Engineer: The target is the Holliday junction resolvase Hjc from Bacillota, with this sequence: MAEKDIVTAILRYLGTIPGCFCFKEHGGMYGTAGIPDIIACIGGRFVAFEVKTPSGKLTKLQEKTLQKIIEAGGNACKVTCLAEAKTIVNGIIRLENEEDLAL

The starting minibinder is: SPVDDLYKIFDKYLGLAKKAKSQKEANEILEKGLEALSKLLKKVEEQIEELKEEGDSDDNFSAVQLLSVAKNFIERAQRIARKMMQ

The predicted pose of the binder on its target:
């Protein structure tokens, strides 16, 4: 499965989630390098996925960018399939739901 | 995965606490949930340290990142549980 197919599957999944705004990042010539492929805001939480095939490797710049997002309190990681993305997103949704519904 | 384990702990203890007849009973249940979350957090932290000691390979870096996200989720769950205890 090509990286673009994995990205498309994840974006399609994110599109089904209420309160999710997401897009595929297309880096600019003068923009920040190493920005992850998918950016999303889910319930006010920043989410970023760098999509690779299972054998794909992060560049050092990509690694640094993901680490900076995590250090800022965001949710960032490499994903190689839809299931890995779902695990992270379901965790965010579950925690938001429990916090909102706790009375 | 640590996130799946978090779900199991959260479902069990928050579910029971919501059915409690009093805040005192709910707090007793939530204290047990906080203990379970603390044990899971410790396991995740140990796994992160083990991977860092193995070196900075791409596979170790990716595993540390995923565990770090899980750590943040567990810490959020602890804060939610504490808010419910009042």
């Amino acid at each position: 499965m090509a990286e673009k197919d994995i990205v498309t599957a994840i974006l399609r999944y994110l599109g089904t989630i209420p309160g999710c705004f997401c897009f595929k990042e297309h880096g600019g010539m003068y923009g920040t390098a190493g920005i992850p492929d998918i950016i999303a805001c889910i319930g006010g939480r920043f989410v970023a996925f760098e999509v690779k095939t299972p054998s794909g490797k992060l560049t050092k710049l990509q690694e640094k960018t993901l680490q900076k997002i995590i250090e800022a309190g965001g949710n960032a990681c490499k994903v190689t399939c839809l299931a890995e993305a779902k695990t992270i997103v379901n965790g965010i949704i579950r925690l938001e739901n429990e916090e909102d519904l706790a009375l | 995965s640590p996130v799946d384990d978090l779900y199991k702990i959260f479902d069990k203890y928050l579910g029971l606490a919501k059915k409690a007849k009093s805040q005192k009973e709910a707090n007793e249940i939530l204290e047990k949930g906080l203990e379970a979350l603390s044990k899971l957090l410790k396991k995740v932290e140990e796994q992160i340290e083990e991977l860092k000691e193995e070196g900075d390979s791409d596979d170790n870096f990716s595993a540390v990142q995923l565990l770090s996200v899980a750590k943040n989720f567990i810490e959020r769950a602890q804060r939610i549980a504490r808010k419910m205890m009042q």

Analyst: All structures and binding outcomes here are computed, not measured.

Engineer: The first step changes D to S at binder position 58, in helix 3. The aspartate lies against the target's K57 and close to its E63. What happens?

Analyst: The substitution is predicted to improve binding, so this design becomes the reference, which the next step builds on and is compared with. S58 still touches K57 and adds a hydrogen bond to the backbone of target L58. That bond probably helps, as does removing a negative charge beside E63.

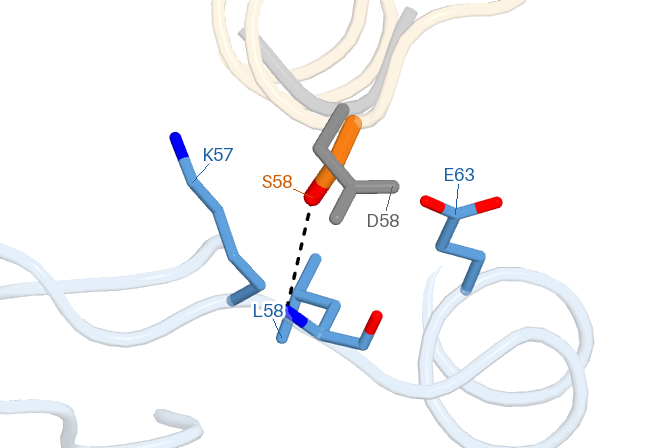
D to S at position 58 near target K57, L58 and E63, with the old side chain gray, the new one orange and target residues blue. In every panel, a dashed line is a polar contact in that particular model; the discussion ignores those that don't recur across predictions.

Engineer: Next is K to R at position 18, in helix 1, where the lysine forms a salt bridge with target E98.

Analyst: Predicted binding is improved, and R18 is carried forward. It keeps the bridge, hydrogen-bonds to the E98 backbone and reaches target L101. Elsewhere, binder S58 gains a hydrogen bond to target E63, while binder K83 loses its bridge to target E99. Arginine's longer reach and extra donors may explain the gain.

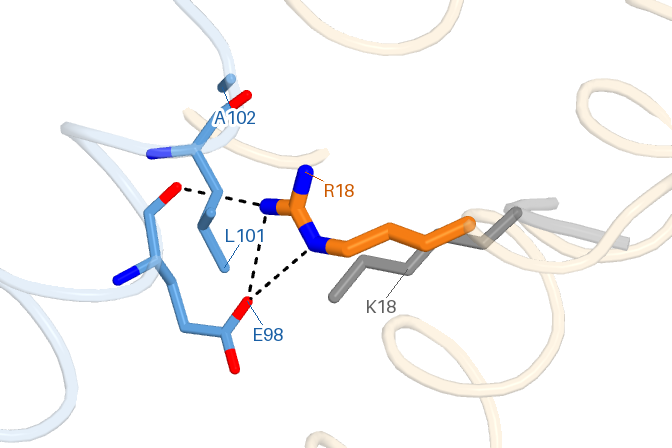
K to R at position 18, with target E98, L101 and A102.

Engineer: What about F to N at position 73? This helix 3 ring rests against target I88, G91, I92 and L95.

Analyst: The variant is far less likely to bind, by the model, and F73 stays. Of those partners, asparagine retains only L95, and contacts gained elsewhere do not compensate. A small polar amide seems a poor cover for this hydrophobic patch.

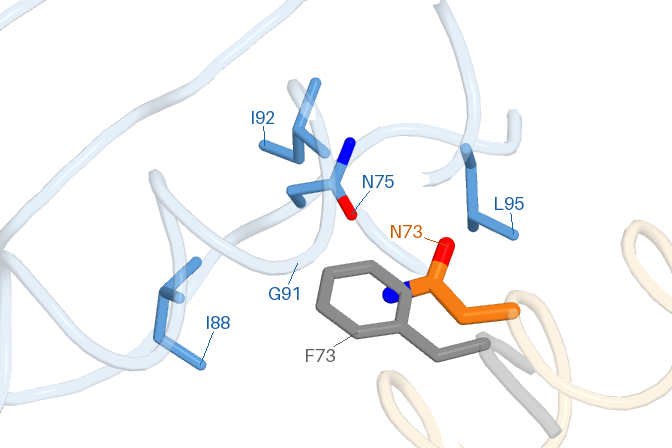
F to N at position 73, with target N75, I88, G91, I92 and L95.

Engineer: And R to L at position 76, in helix 3? The arginine touches target L95 and bridges to E96 and E99, but sits near the target's positive R45.

Analyst: That is predicted to impair binding, so the reference stands. Leucine keeps the L95 contact and ends the proximity of like charges, but it cannot form salt bridges. The acidic partners apparently matter more than any repulsion from R45.

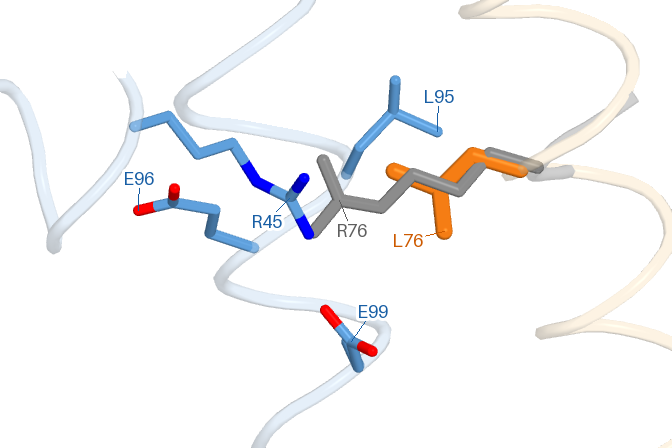
R to L at position 76, with target R45, L95, E96 and E99.

Engineer: Back in helix 1, take F to L at position 10. The phenylalanine contacts target R94, L95 and E98.

Analyst: This design is superior by the score and becomes the reference. Leucine touches only R94, while the bridge from binder K83 to target E99 returns. With less contact at the substituted position, the structure offers no clear explanation.

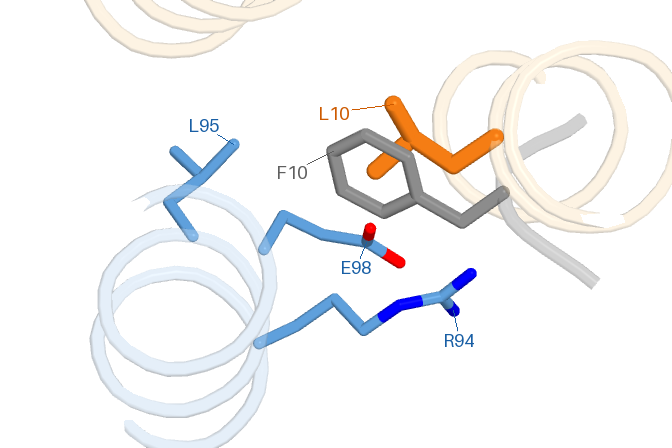
F to L at position 10, with target R94, L95 and E98.

Engineer: Now R to V at position 18. The arginine holds target E98 by both side chain and backbone, and leans on L101.

Analyst: Predicted binding is reduced, and R18 remains. Valine only grazes L101. It is short and uncharged, so the likely cost is the pairing with E98 that both lysine and arginine provide.

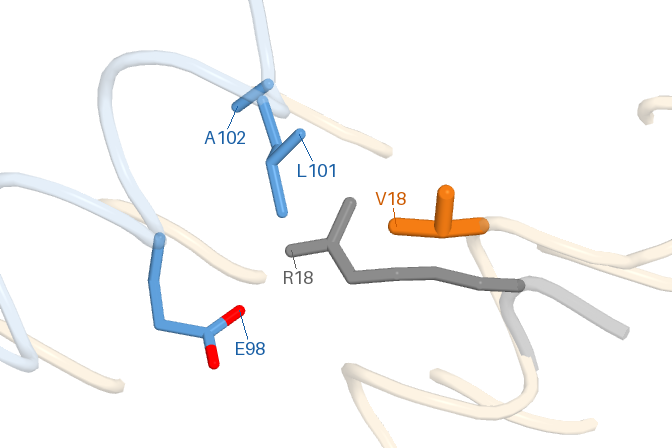
R to V at position 18, with target E98, L101 and A102.

Engineer: How does V to F at position 3 fare? The valine, early in helix 1, touches target T87.

Analyst: It is predicted to be advantageous, and F3 joins the reference. The ring spans target T87 and I88, and binder L66 now meets target C77. Binder Y7, L10 and F61 lose their respective contacts with target N90, R94 and L58, but the new hydrophobic coverage plausibly outweighs that.

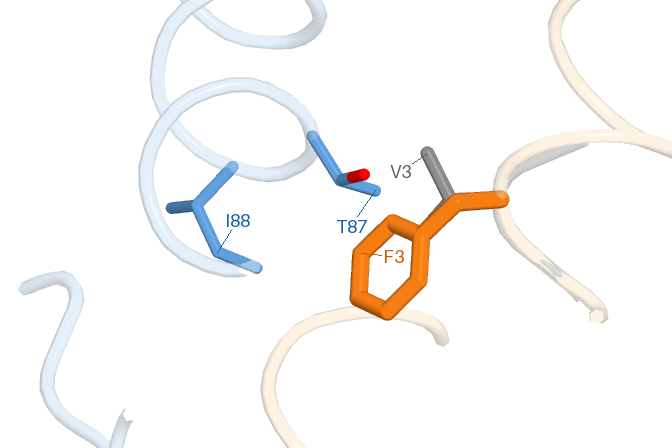
V to F at position 3, with target T87 and I88.

Engineer: The next step is S to Y at position 58. Serine sits against target K57 and hydrogen-bonds to E63 and the L58 backbone.

Analyst: The result is inferior by the score, so serine stays. Tyrosine touches K57 but makes neither hydrogen bond. Binder F61 regains target L58, while binder D59 loses its salt bridge to K57. Tyrosine's hydroxyl probably lies too far out to stand in for serine's.

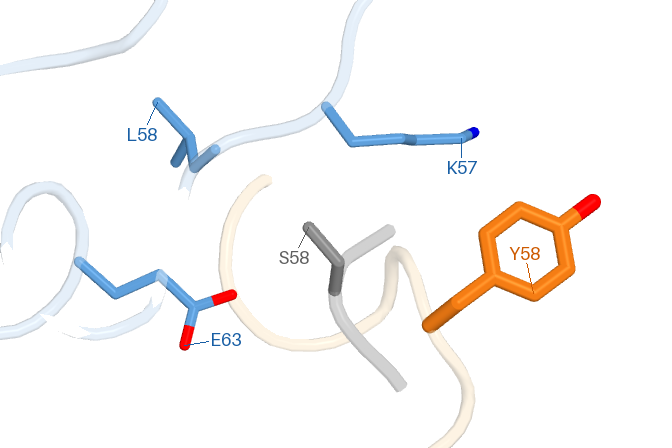
S to Y at position 58, with target K57, L58 and E63.

Engineer: And S to I at position 58, replacing that same serine with its links to target K57, L58 and E63?

Analyst: By the model, this variant is less likely to bind, and it is set aside. Isoleucine keeps only the K57 contact and has no polar group on its side chain. Together with aspartate and tyrosine, it suggests that this site suits a small, neutral hydrogen-bonding residue.

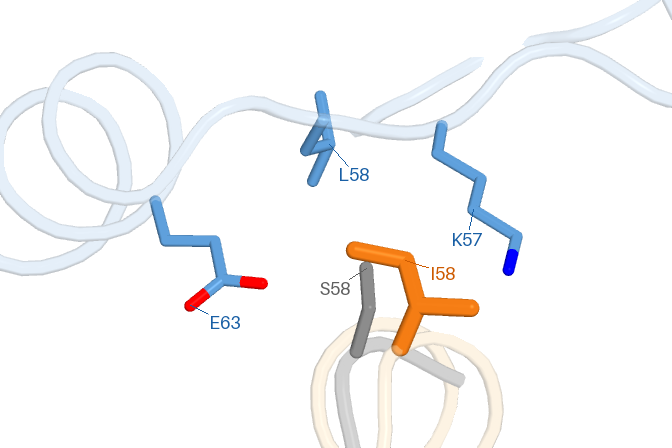
S to I at position 58, with target K57, L58 and E63.

Engineer: What of K to R at position 83? Near the end of helix 3, the lysine now just brushes target E99 and A102.

Analyst: Predicted binding is essentially unchanged, and the reference keeps K83. Arginine bridges to E99 and contacts target A102 and L103. Those contacts lie at the end of the target chain, where they may be worth little.

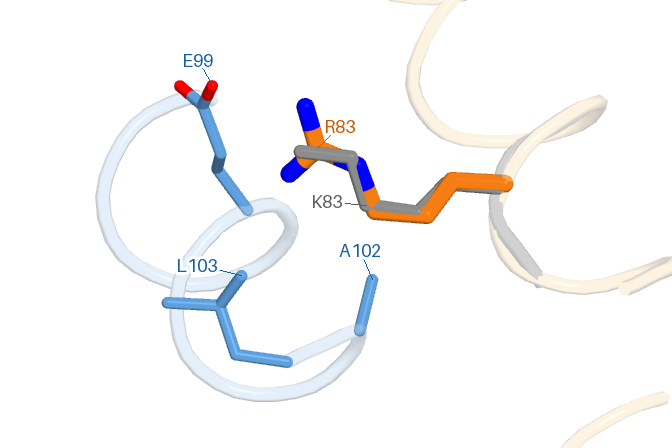
K to R at position 83, with target E99, A102 and L103.

Engineer: This step combines Y to M at position 7, in helix 1, with D to Y at position 56, in a loop. Y7 lies against target G91 and R94, with backbone-mediated hydrogen bonds to both and to T87. D56 scarcely reaches target K60.

Analyst: Together they are predicted to improve binding, and both are kept. M7 touches only R94, which binder L10 also regains. Y56 lies along target K60 and E63 and hydrogen-bonds to E63. Meanwhile, binder S58 loses its hydrogen bonds, and binder Q65 loses contact with target L66. The new loop contacts could offset these losses, but neither substitution can be credited separately.

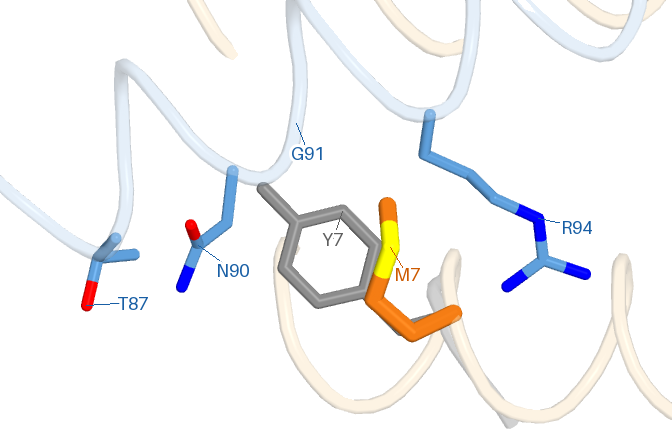
Y to M at position 7, with target T87, N90, G91 and R94.

Engineer: Then comes D to E at position 59, in helix 3. The aspartate has a salt bridge to target K57.

Analyst: The substitution is predicted to be tolerated, without a clear gain, so D59 stays. Glutamate makes the same bridge, which suggests that the flexible lysine accommodates either length of acid.

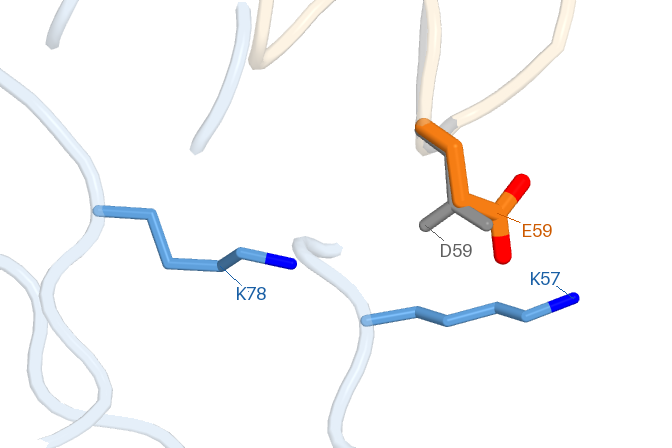
D to E at position 59, with target K57 and K78.

Engineer: Consider F to V at position 61 together with R to W at position 76, both in helix 3. F61 touches target E63. R76 still contacts target L95 and pairs with E96 and E99, close to R45.

Analyst: The pair is about level with the reference by the score, and neither is adopted. V61 still touches E63. W76 spreads over target R45, I92, L95, E96 and E99, with a hydrogen bond to E99. Binder S58 regains its bond to E63, and binder F73 its contact with target I88. The substitutions could each be neutral, or they could cancel.

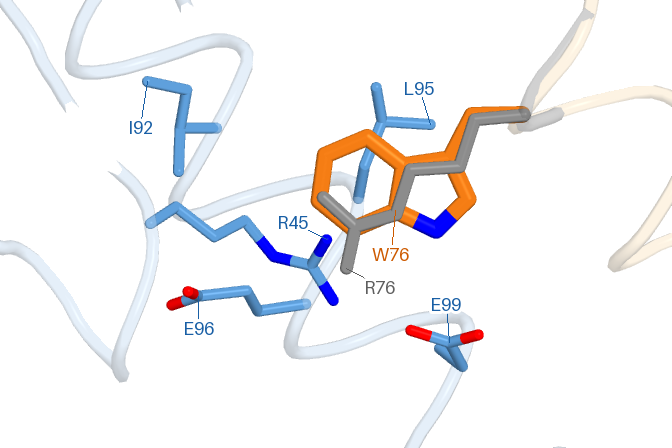
R to W at position 76, with target R45, I92, L95, E96 and E99.

Engineer: What does F to D at position 73 do? In the reference, the ring covers target G91, I92 and L95.

Analyst: It is predicted to be damaging, and F73 is retained. Aspartate reaches only L95, and the contacts of binder Q65, L66 and V69 rearrange. As with asparagine, lost hydrophobic coverage is the likely cause, here with a charge placed beside nonpolar side chains.

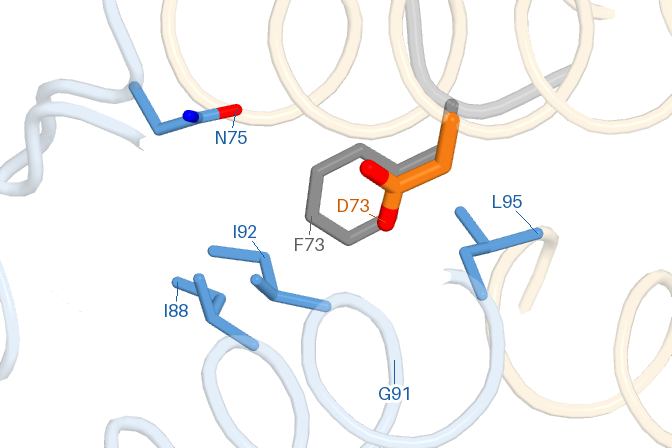
F to D at position 73, with target N75, I88, G91, I92 and L95.

Engineer: And R to W at position 76 on its own? Again the arginine starts beside target R45 and L95, bridged to E96 and E99.

Analyst: Predicted binding is about the same, so R76 remains. Tryptophan makes the same broad contacts and E99 hydrogen bond as before, and binder F73 again reaches target I88. These seem to repay the lost salt bridges, as the smaller leucine does not. The result also suggests that valine at binder position 61 has little effect, at least alongside W76.

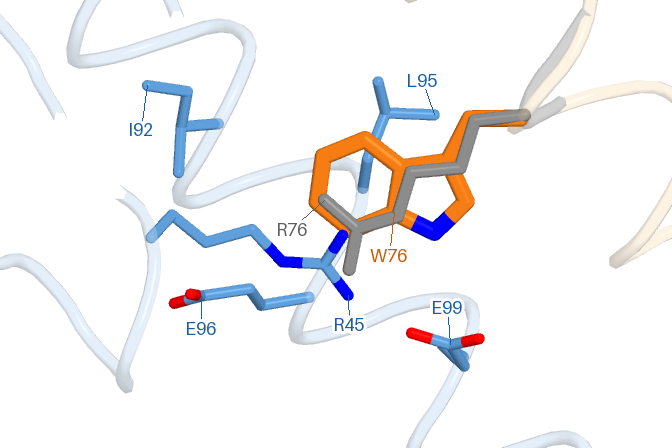
R to W at position 76, with target R45, I92, L95, E96 and E99.

Engineer: How about I to L at position 80, in helix 3? The isoleucine sits against target L95, E98 and E99.

Analyst: The model finds the variant about as likely to bind, and I80 stays. Leucine keeps E98 and E99 but loses L95, and binder M84 parts from target A102. Those particular contacts appear to count for little.

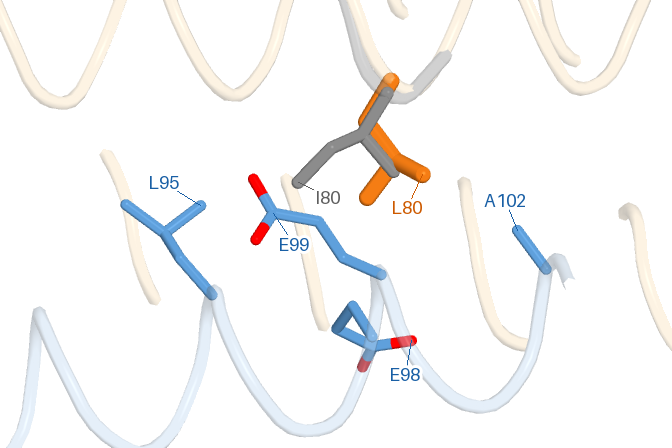
I to L at position 80, with target L95, E98, E99 and A102.

Engineer: Which design is best overall?

Analyst: The reference from the step that introduces M7 and Y56, which also carries F3, L10, R18 and S58. It is far superior to the start by the score, and its interface is predicted with confidence. Its sequence is: SPFDDLMKILDKYLGLARKAKSQKEANEILEKGLEALSKLLKKVEEQIEELKEEGYSSDNFSAVQLLSVAKNFIERAQRIARKMMQ

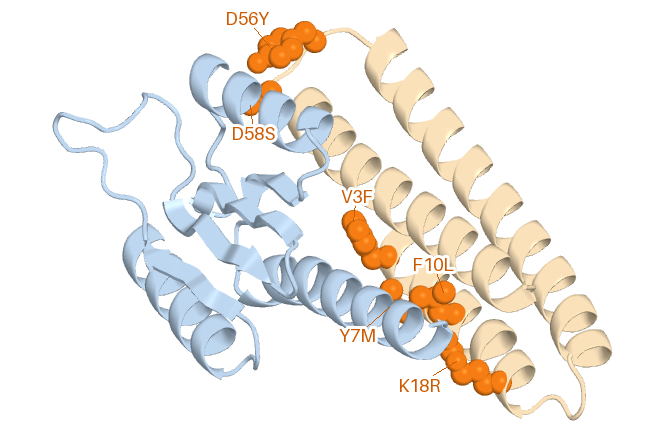
The whole final complex, with the target pale blue, the binder pale orange and side chains that differ from the start as orange spheres.

Engineer: So what does this target want from a binder?

Analyst: The predictions favor hydrophobic coverage flanked by matching charges. Binder position 73 is best served by a large nonpolar side chain, phenylalanine here, over target G91, I92 and L95. Another phenylalanine at position 3 extends the coverage to target T87 and I88. Against the target's acidic stretch, they favor arginine at 18 for E98, and either arginine or tryptophan at 76 for E96 and E99.

Near target K57 and E63, they favor a small, neutral, polar residue at 58, although the final design lacks that serine's hydrogen bonds, and they accept either acid at 59. Leucine is preferred to phenylalanine at 10, while M7 and Y56 are supported only as a pair.

By the model, the things to avoid are small polar or charged residues at 73, shorter aliphatic replacements for the arginines at 18 and 76, and acidic or bulky residues at 58. Extra contacts alone, as arginine makes at 83, do not ensure better predicted binding.